User: The target is a DUF3022 domain-containing protein from the Burkholderia cepacia complex, possibly a single domain of it: MTVMPERSQRVAELEHALAISFPSQSTVVVHADDASGRLTINVSWVRVPSDDDAREWRCSVDMRFDADVIERYATLDTADRLRVRTQLCDRAR

The starting binder is a nanobody: QVQLVETGGGLVQPGGSLRLSCTASGFTFSDYVMTWYRQAPGKQRELVAVIGSSGSKPNYTDSVRGRFTISRDNTKNMVYLQMNSLKPEDTAVYYCNVFGSDSWGQGTQVTVSS

This is the structural model for those sequences.
């Protein structure tokens, strides 16, 4: 099995971190705009409010990354990439 | 509350230099990766430089590499952008920010004109 290109590996680790930061039924979709190089990561899930309200709500968060942002993230060391992923996931939840 | 205040902008001739400063407060600065962005008139904001939380691994967009230097001082909660060999296309409002944040300060205007 060949190793994925560096950019693809960094996108995959972002996608994975987001997927595990939300409820287990969450859906993560990555959209890459070929013309701009921009990346959008959408996380969607169903939430049941905790206060005796049994209605299901459909929730989502969009995270947008210009091509340069992914490239700069990729240049960070392992500790800083973890800090960034953790902070992004905390903010999104 | 998070505050980021950019200073050091101004008018300069092509080939000149400026040093931008950013003072951070309201969060544990040394835990965060810091960035400089810029936004030229009529264009979208673009990432210019990034520096790791300990000051390691500075990196730059291609158009400024070799001319700009990002640095930080965690004892003073400051991040800097030394800009050398300035060109008219560097004209923009410059913003410091935490990597991944969409909260922006006022920025500081840099104008490079002959």
């Amino acid at each position: 099995m060949t190793v994925m290109p560096e950019r693809s590996q960094r996108v995959a680790e972002l996608e994975h971190a987001l997927a595990i930061s939300f409820p287990s039924q969450s859906t993560v979709v990555v959209h890459a705009d070929d013309a701009s190089g921009r990346l959008t990561i959408n996380v969607s899930w169903v939430r049941v409010p905790s206060d005796d309200d049994a209605r299901e709500w459909r929730c989502s968060v969009d995270m947008r990354f210009d091509a340069d942002v992914i490239e700069r993230y990729a240049t960070l060391d392992t500790a800083d990439r973890l800090r960034v992923r953790t902070q992004l996931c905390d903010r999104a939840r | 509350q998070v505050q980021l205040v950019e200073t050091g902008g101004g008018l300069v001739q092509p080939g000149g230099s400026l040093r931008l400063s950013c003072t951070a407060s309201g969060f544990t600065f040394s835990d965060y990766v810091m960035t400089w962005y810029r936004q030229a008139p009529g264009k979208q904001r673009e990432l210019v430089a990034v520096i790791g939380s300990s000051g390691s691994k500075p990196n730059y967009t291609d158009s400024v590499r070799g001319r700009f230097t990002i640095s930080r001082d965690n004892t003073k909660n400051m991040v800097y952008l030394q800009m050398n060999s300035l060109k008219p296309e560097d004209t923009a409002v410059y913003y410091c920010n935490v990597f991944g944040s969409d909260s922006w300060g006022q920025g500081t205007q840099v104008t490079v004109s002959s």

Where do they meet?

Model: On a mostly helical surface, where the target's hydrophobic Val69, Tyr73, Leu76 and Val84 lie among the charged Arg72, Asp80 and Arg91. All three of the nanobody's CDR loops take part, along with some framework. Numbering is sequential along each chain, without an antibody scheme. Every structure and outcome here is a prediction, untested by experiment.

User: My claim is that tryptophan in place of the binder's Val33 improves on the start. Agree or disagree?

Model: Disagree; predicted binding is worse. Val33, in CDR1, nestles against the target's Leu76, Asp80 and Val84. With tryptophan, no reliable binding arrangement emerges, probably because the double ring is too large for that space.

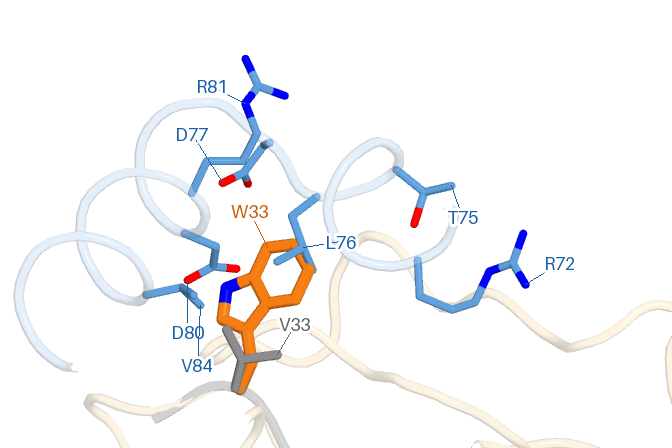
Tryptophan in place of Val33, laid onto the earlier pose near Leu76, Asp80 and Val84, with the old side chain gray, the new one orange and target residues blue. Throughout, dashed lines are the polar contacts of just the one model drawn; the text goes by what most predictions agree on, which may be fewer bonds.

User: Arginine in place of Lys57 in CDR2: good idea or bad?

Model: Good idea; predicted affinity rises. Lysine only grazes the target's Thr75 and Asp77, whereas arginine hydrogen-bonds to the Thr75 backbone and rests against Leu76 and Asp77. Its broad, flat tip may cover this edge better, though contacts also shift elsewhere. This becomes the current lead.

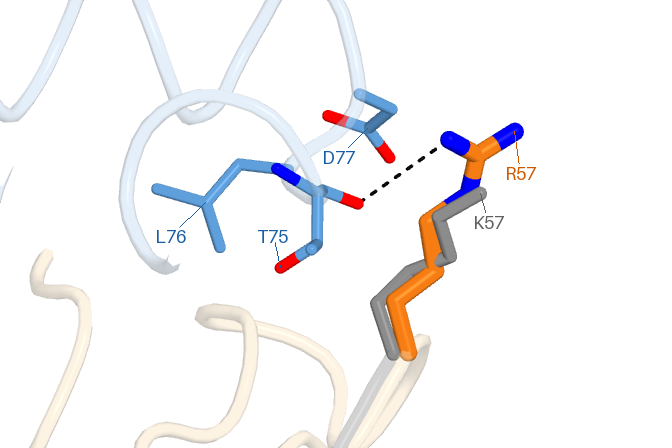
Arginine in place of Lys57, beside the target's Thr75, Leu76 and Asp77.

User: Does phenylalanine in place of Gly100 in CDR3 help or hurt?

Model: It helps, in the prediction. Glycine offers only a backbone hydrogen bond to the target's Arg91. The ring reaches Leu14, Phe65, Val69, Tyr73, Val84 and Leu88, apparently filling a hydrophobic pocket. The binder's framework residues Tyr37 and Gln44 also gain contact with the target. The current lead now carries Arg57 and Phe100.

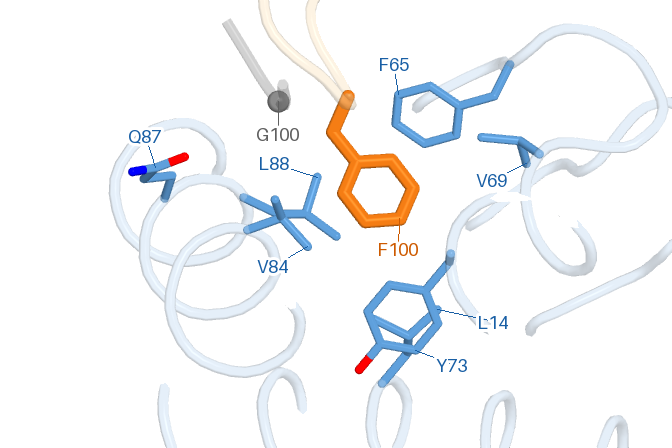
Phenylalanine in place of Gly100, among the target's Leu14, Phe65, Val69, Tyr73, Val84 and Leu88.

User: If we introduce valine in place of Phe100, should we expect improvement?

Model: No, expect a decline. Valine touches only the target's Leu88 and Arg91. It is hydrophobic, but seems too short to reach the rest of the pocket, so Phe100 stays.

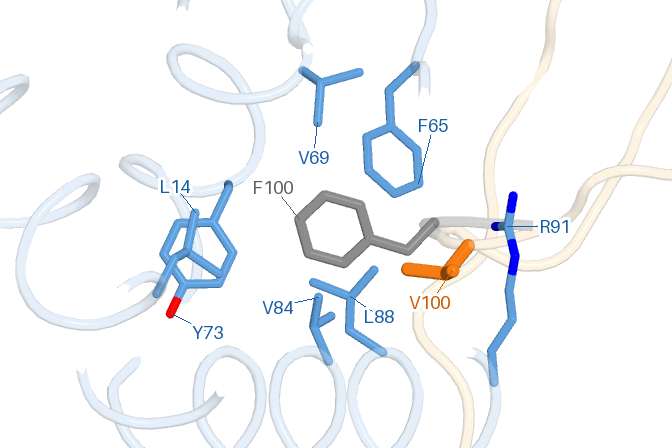
Valine in place of Phe100, with the target's Phe65, Tyr73, Leu88 and Arg91.

User: Would leucine in place of Tyr32, with glutamate in place of Phe99, bind any differently from the current lead?

Model: Yes, far more weakly, by prediction. In the current lead, CDR1's Tyr32 leans on the target's Gln87, and CDR3's Phe99 covers Val69, Arg72, Tyr73 and Val84. The variant has no dependable pose. Burying a charge on that largely hydrophobic patch could be costly, but the two replacements can't be judged separately.

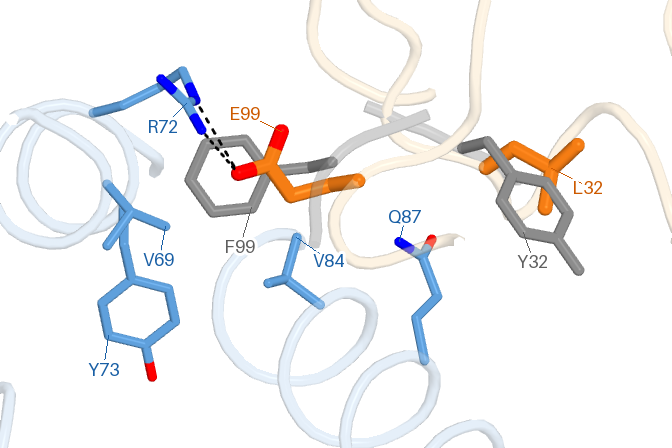
Glutamate in place of Phe99 and leucine in place of Tyr32, with the target's Val69, Tyr73, Val84 and Gln87.

User: I claim histidine in place of Arg57 makes a better binder. Do you agree?

Model: I disagree; the two are predicted to be about equal. Histidine loses the hydrogen bond to the target's Thr75 backbone but still lies against Asp77. That suggests the bond is dispensable, and a flat polar group beside Asp77 may suffice. The current lead keeps arginine.

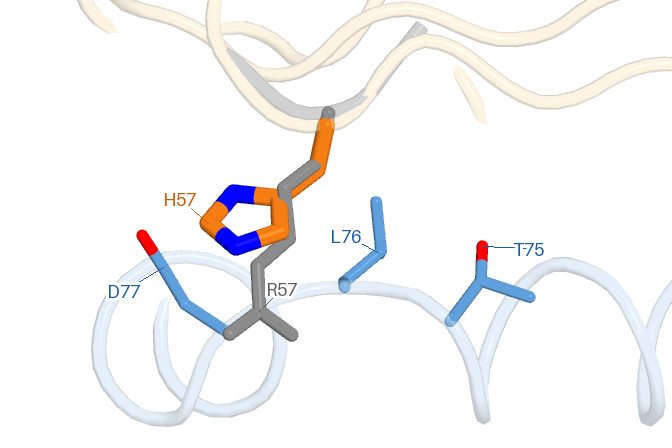
Histidine in place of Arg57, near the target's Thr75 and Asp77.

User: Is tyrosine in place of Ser53 a good idea or a bad one?

Model: A bad one; predicted binding drops sharply. This CDR2 serine hydrogen-bonds to the target's Asp80 through both backbone and side chain. With tyrosine, the complex has no trustworthy pose. Such a close approach probably leaves no room for a ring.

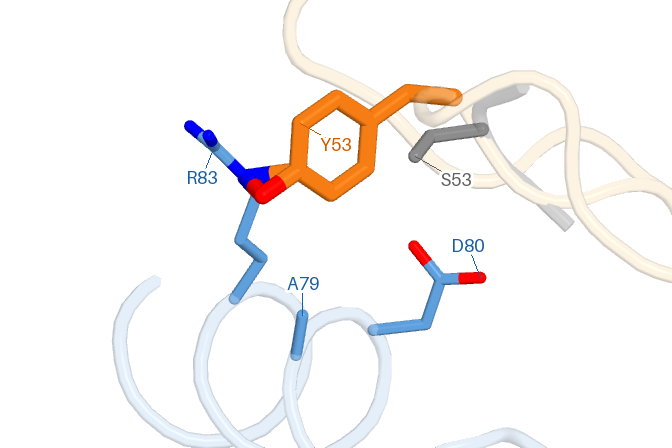
Tyrosine in place of Ser53, near the target's Ala79, Asp80 and Arg83.

User: Does leucine in place of Phe99, together with glycine in place of Ser101, help or hurt?

Model: The pair is predicted to help. Leucine keeps the contacts with the target's Val69, Arg72 and Tyr73 but gives up Val84. Glycine, like the serine before it, hardly meets the target. Elsewhere, the binder's Gln44 leaves Arg38 and hydrogen-bonds to the Ser36 backbone, Leu47 gains Asp68, and Phe100 loses Leu14 and Leu88. The binder may be settling differently, though neither replacement can take the credit alone. Both join the current lead.

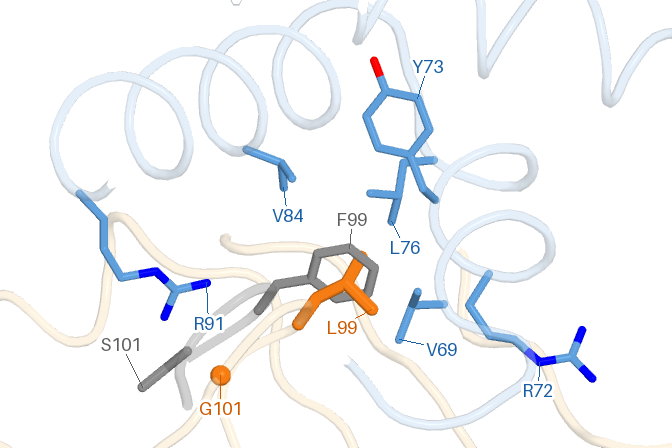
Leucine in place of Phe99 and glycine in place of Ser101, with the target's Val69, Arg72, Tyr73 and Arg91.

User: Should we expect improvement from glutamate in place of Leu99 plus glutamine in place of Phe100?

Model: No, expect a steep decline. These two CDR3 residues cover the target's Phe65, Val69, Arg72, Tyr73 and Val84, and the variant yields no convincing pose. Polar groups there would probably shed water without finding enough hydrogen-bond partners in return.

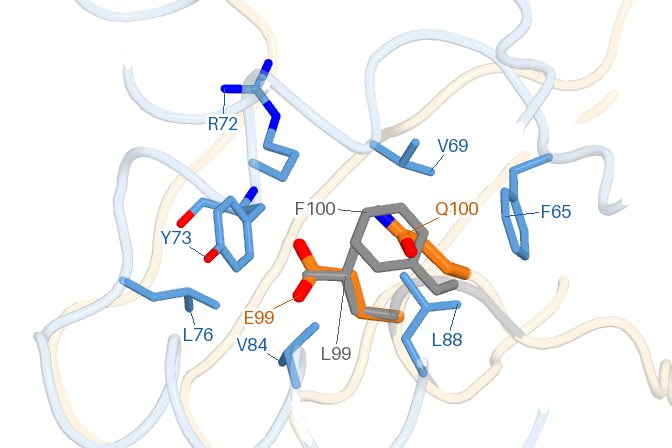
Glutamate in place of Leu99 and glutamine in place of Phe100, laid onto the earlier pose near the target's Phe65, Val69, Tyr73 and Val84.

User: Would glycine in place of Asn59 change how the current lead binds?

Model: Yes, modelled binding is weaker. Asn59, in CDR2, hydrogen-bonds to the target's Arg72 and touches Thr75. Glycine has no side chain to do either, which likely explains the loss. The binder's Leu47 also slips off Asp68.

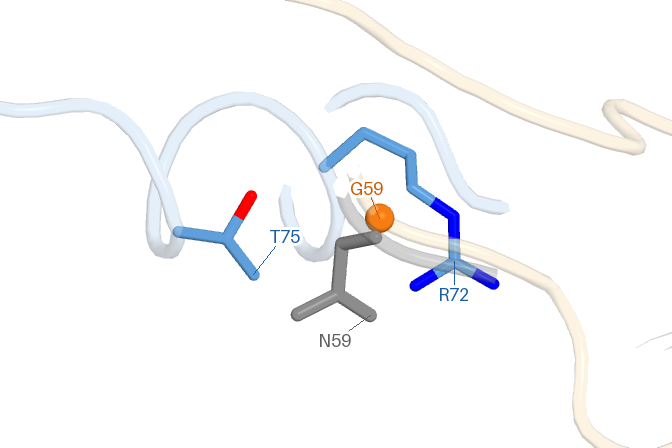
Glycine in place of Asn59, near the target's Arg72 and Thr75.

User: Asparagine in place of Val50 gives a better binder. Agree or disagree?

Model: Disagree; it's about equal in the prediction. Val50, in CDR2, rests on the target's Arg72. Asparagine keeps that contact and adds a hydrogen bond, but the binder's Leu47 loses Asp68 and Val69, and Asn59 loses Thr75. Gain and losses may cancel, and valine stays.

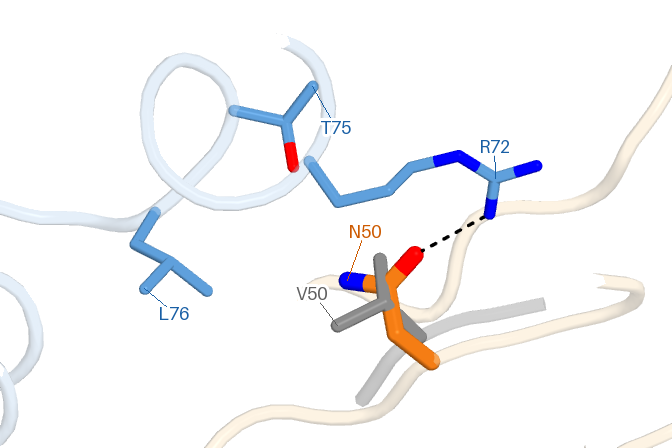
Asparagine in place of Val50, beside the target's Arg72, Thr75 and Leu76.

User: Leucine in place of Ser56, with glycine in place of Asn59: good idea or bad?

Model: Bad idea; computed affinity falls. CDR2's Ser56 only brushes the target's Asp77 and Asp80, and leucine finds no lasting contact. Gly59 again forfeits the hydrogen bond to Arg72. That replacement is unfavorable by itself, so it could account for the decline, and leucine offers no rescue.

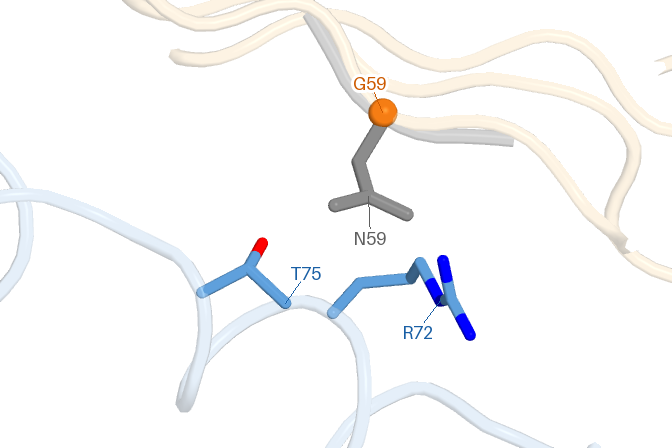
Glycine in place of Asn59 in the double variant, with the target's Arg72 and Thr75.

User: Does lysine in place of Tyr32, with leucine in place of Arg57, help or hurt?

Model: It hurts badly, going by the prediction. Lys32 still touches the target's Gln87, and Leu57 still touches Asp77. The hydrogen bond to Thr75 goes, as does the one from the binder's Asp31 backbone to Gln87, while Leu99's backbone gains one to Gln87. Since His57 manages without the Thr75 bond, these changes don't readily explain so large a drop, and either replacement could be responsible.

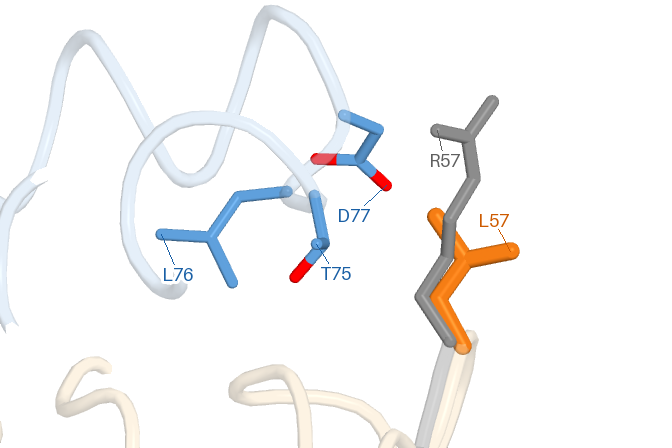
Leucine in place of Arg57, near the target's Thr75, Leu76 and Asp77.

User: If we introduce glutamine in place of Val50, should the binder improve?

Model: No, a decline is expected. Glutamine stays against the target's Arg72 and adds hydrogen bonds to its backbone and to Thr75. Yet the binder's Leu47 and Asn59 lose the same contacts as with asparagine. Those losses can't explain the difference between the two amides; perhaps the longer one fits with more strain.

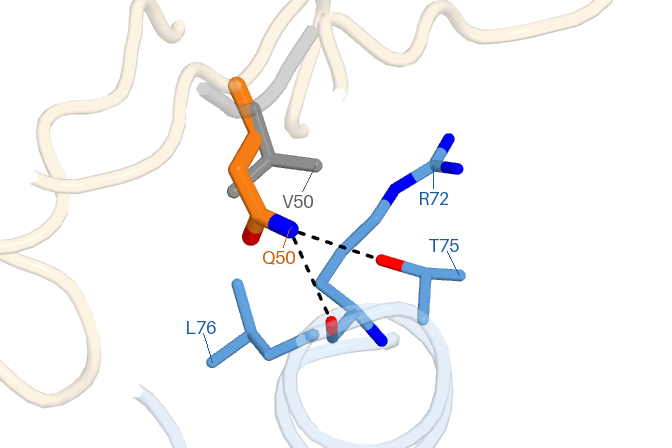
Glutamine in place of Val50, beside the target's Arg72 and Thr75.

User: Would glutamate in place of Asp31, with tyrosine in place of Leu99, bind any differently?

Model: Yes, more weakly, as modelled. Glu31 keeps CDR1's backbone hydrogen bond to the target's Gln87. Tyr99 retains leucine's contacts, adds Val84 and hydrogen-bonds to the backbones of Val69 and Tyr73. In the framework, however, Gln44 leaves the target's Ser36 for Arg38, and Arg45 loses its salt bridge to Asp66. Those distant losses may outweigh the local gains, though neither replacement is isolated.

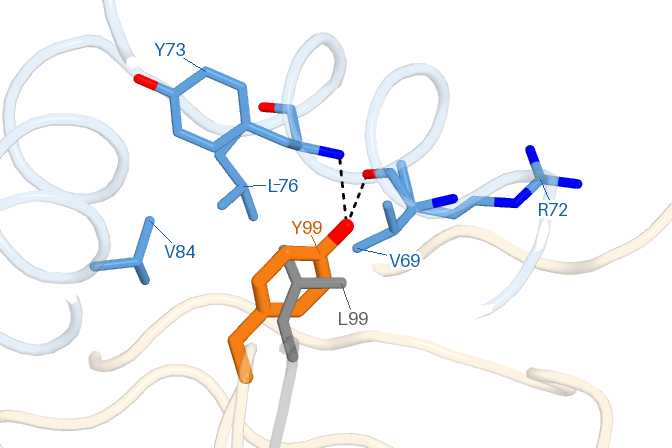
Tyrosine in place of Leu99, with the target's Val69, Arg72, Tyr73 and Val84.

User: I say glutamate in place of Phe100 beats the current lead. Agree?

Model: Disagree; predicted binding is far worse. Glutamate keeps the backbone hydrogen bond to the target's Arg91 and touches Phe65, Val69 and Leu88, but loses Tyr73 and Val84. The binder's Tyr37 and Gln44 lose contacts too. A carboxylate is probably a poor substitute for a ring in this hydrophobic pocket.

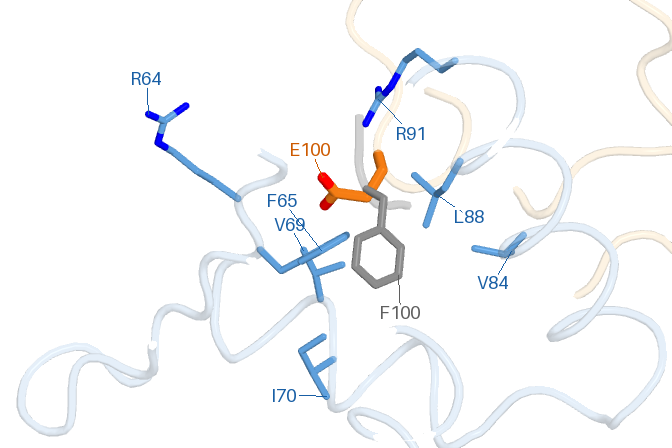
Glutamate in place of Phe100, among the target's Phe65, Val69, Leu88 and Arg91.

User: And leucine in place of Phe100, good idea or bad?

Model: Bad; predicted affinity drops steeply. Leucine reaches the target's Phe65, Val69, Val84 and Leu88 but misses Tyr73, and the framework lets go of Ser36 and Asp68. Hydrophobicity alone seems insufficient. Glycine, valine and glutamate also miss Tyr73, which suggests that the ring's reach and flat shape matter.

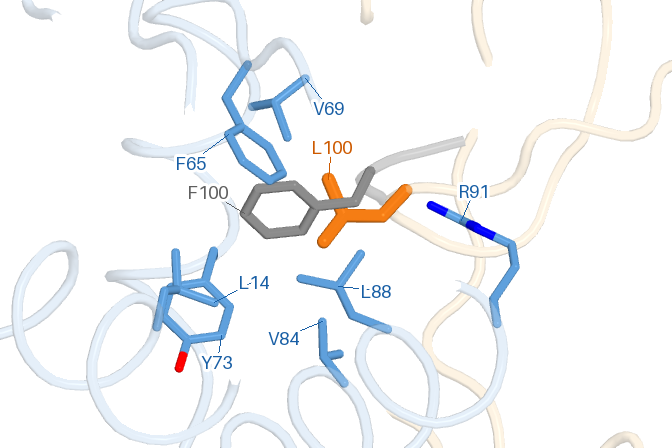
Leucine in place of Phe100, with the target's Phe65, Val69, Tyr73, Val84 and Leu88.

User: Does asparagine in place of Arg57, with tryptophan in place of Asp102, help or hurt?

Model: It is predicted to hurt. The shorter Asn57 scarcely reaches the target's Thr75 and Asp77. In CDR3, Trp102 still lies against Arg91 but cannot form aspartate's salt bridge with it. The binder's Leu99 also shifts from Val69 toward Val84, Gln87 and Leu88. Either replacement could be behind the decline.

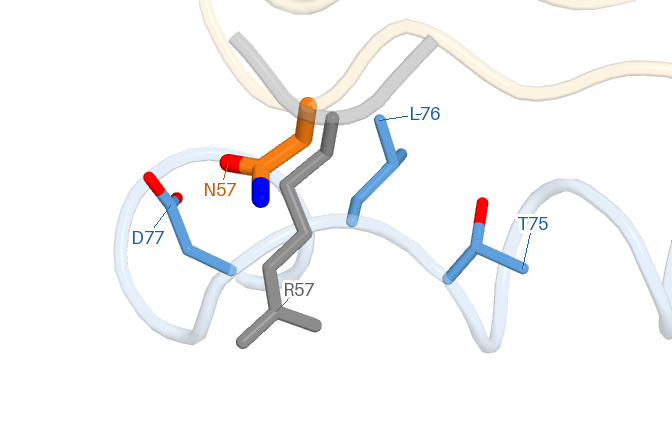
Asparagine in place of Arg57, near the target's Thr75 and Asp77.

User: Should we expect isoleucine in place of Val50 to improve the binder?

Model: No, expect a decline. Isoleucine adds the target's Leu76 to the Arg72 contact, and the binder's Leu99 gains Val84. But Leu99 loses Arg72, Leu47 loses Asp68, and Gln44 sits less snugly on Ser36. With glutamine also worse and asparagine level, this position seems to have little room beyond valine's size.

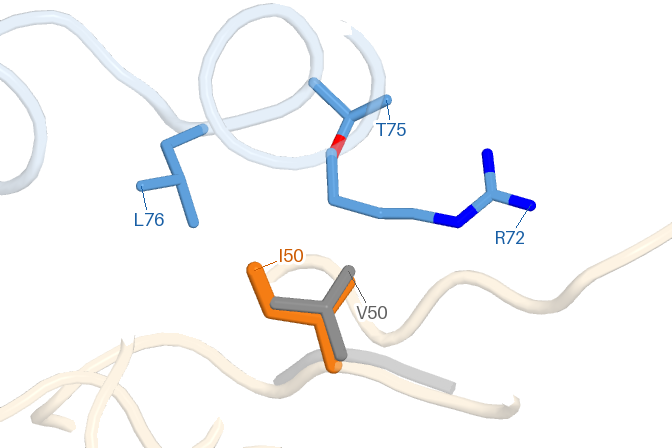
Isoleucine in place of Val50, beside the target's Arg72 and Leu76.

User: Which design comes out best overall?

Model: The current lead, with Arg57, Leu99, Phe100 and Gly101. It is predicted to bind far better than the start, with a confidently modelled interface.

Its sequence is: QVQLVETGGGLVQPGGSLRLSCTASGFTFSDYVMTWYRQAPGKQRELVAVIGSSGSRPNYTDSVRGRFTISRDNTKNMVYLQMNSLKPEDTAVYYCNVLFGDSWGQGTQVTVSS

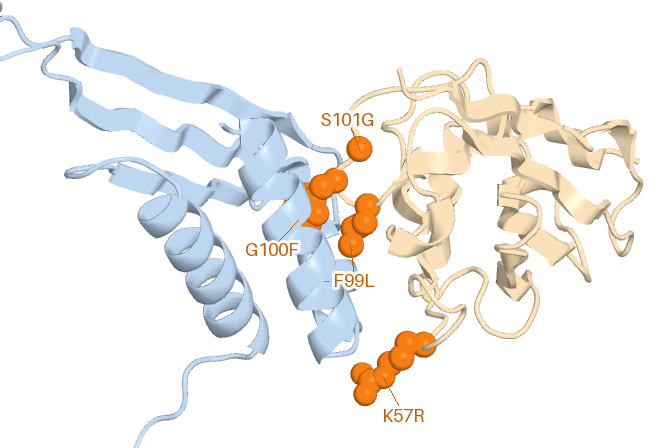
The whole final complex, with the target pale blue, the binder pale orange and the side chains that differ from the start as orange spheres.

User: So what does this target want from a binder?

Model: The predictions favor a hydrophobic CDR3 core, with phenylalanine at binder position 100 against the target's Phe65, Val69, Tyr73 and Val84, and Leu99 alongside, supported only jointly with Gly101. Around it, they favor compact residues at 33, 50 and 53: valine against Leu76 and Val84, valine or asparagine on Arg72, and serine bonding to Asp80. Asn59 supplies a hydrogen bond to Arg72, and arginine or histidine suits position 57 beside Asp77.

The best design also holds the target's Gln87 with Asp31 and Tyr32, Arg91 with Asp102, and Ser36, Asp66 and Asp68 with its framework, though no step tests those contacts alone.

The predictions argue against bulky rings at 33 and 53, larger side chains at 50, glycine at 59, and polar or aliphatic substitutes for Phe100. Both variants with glutamate at 99 also fare badly. Extra local contacts are no guarantee of a predicted gain, especially when the rest of the interface loosens.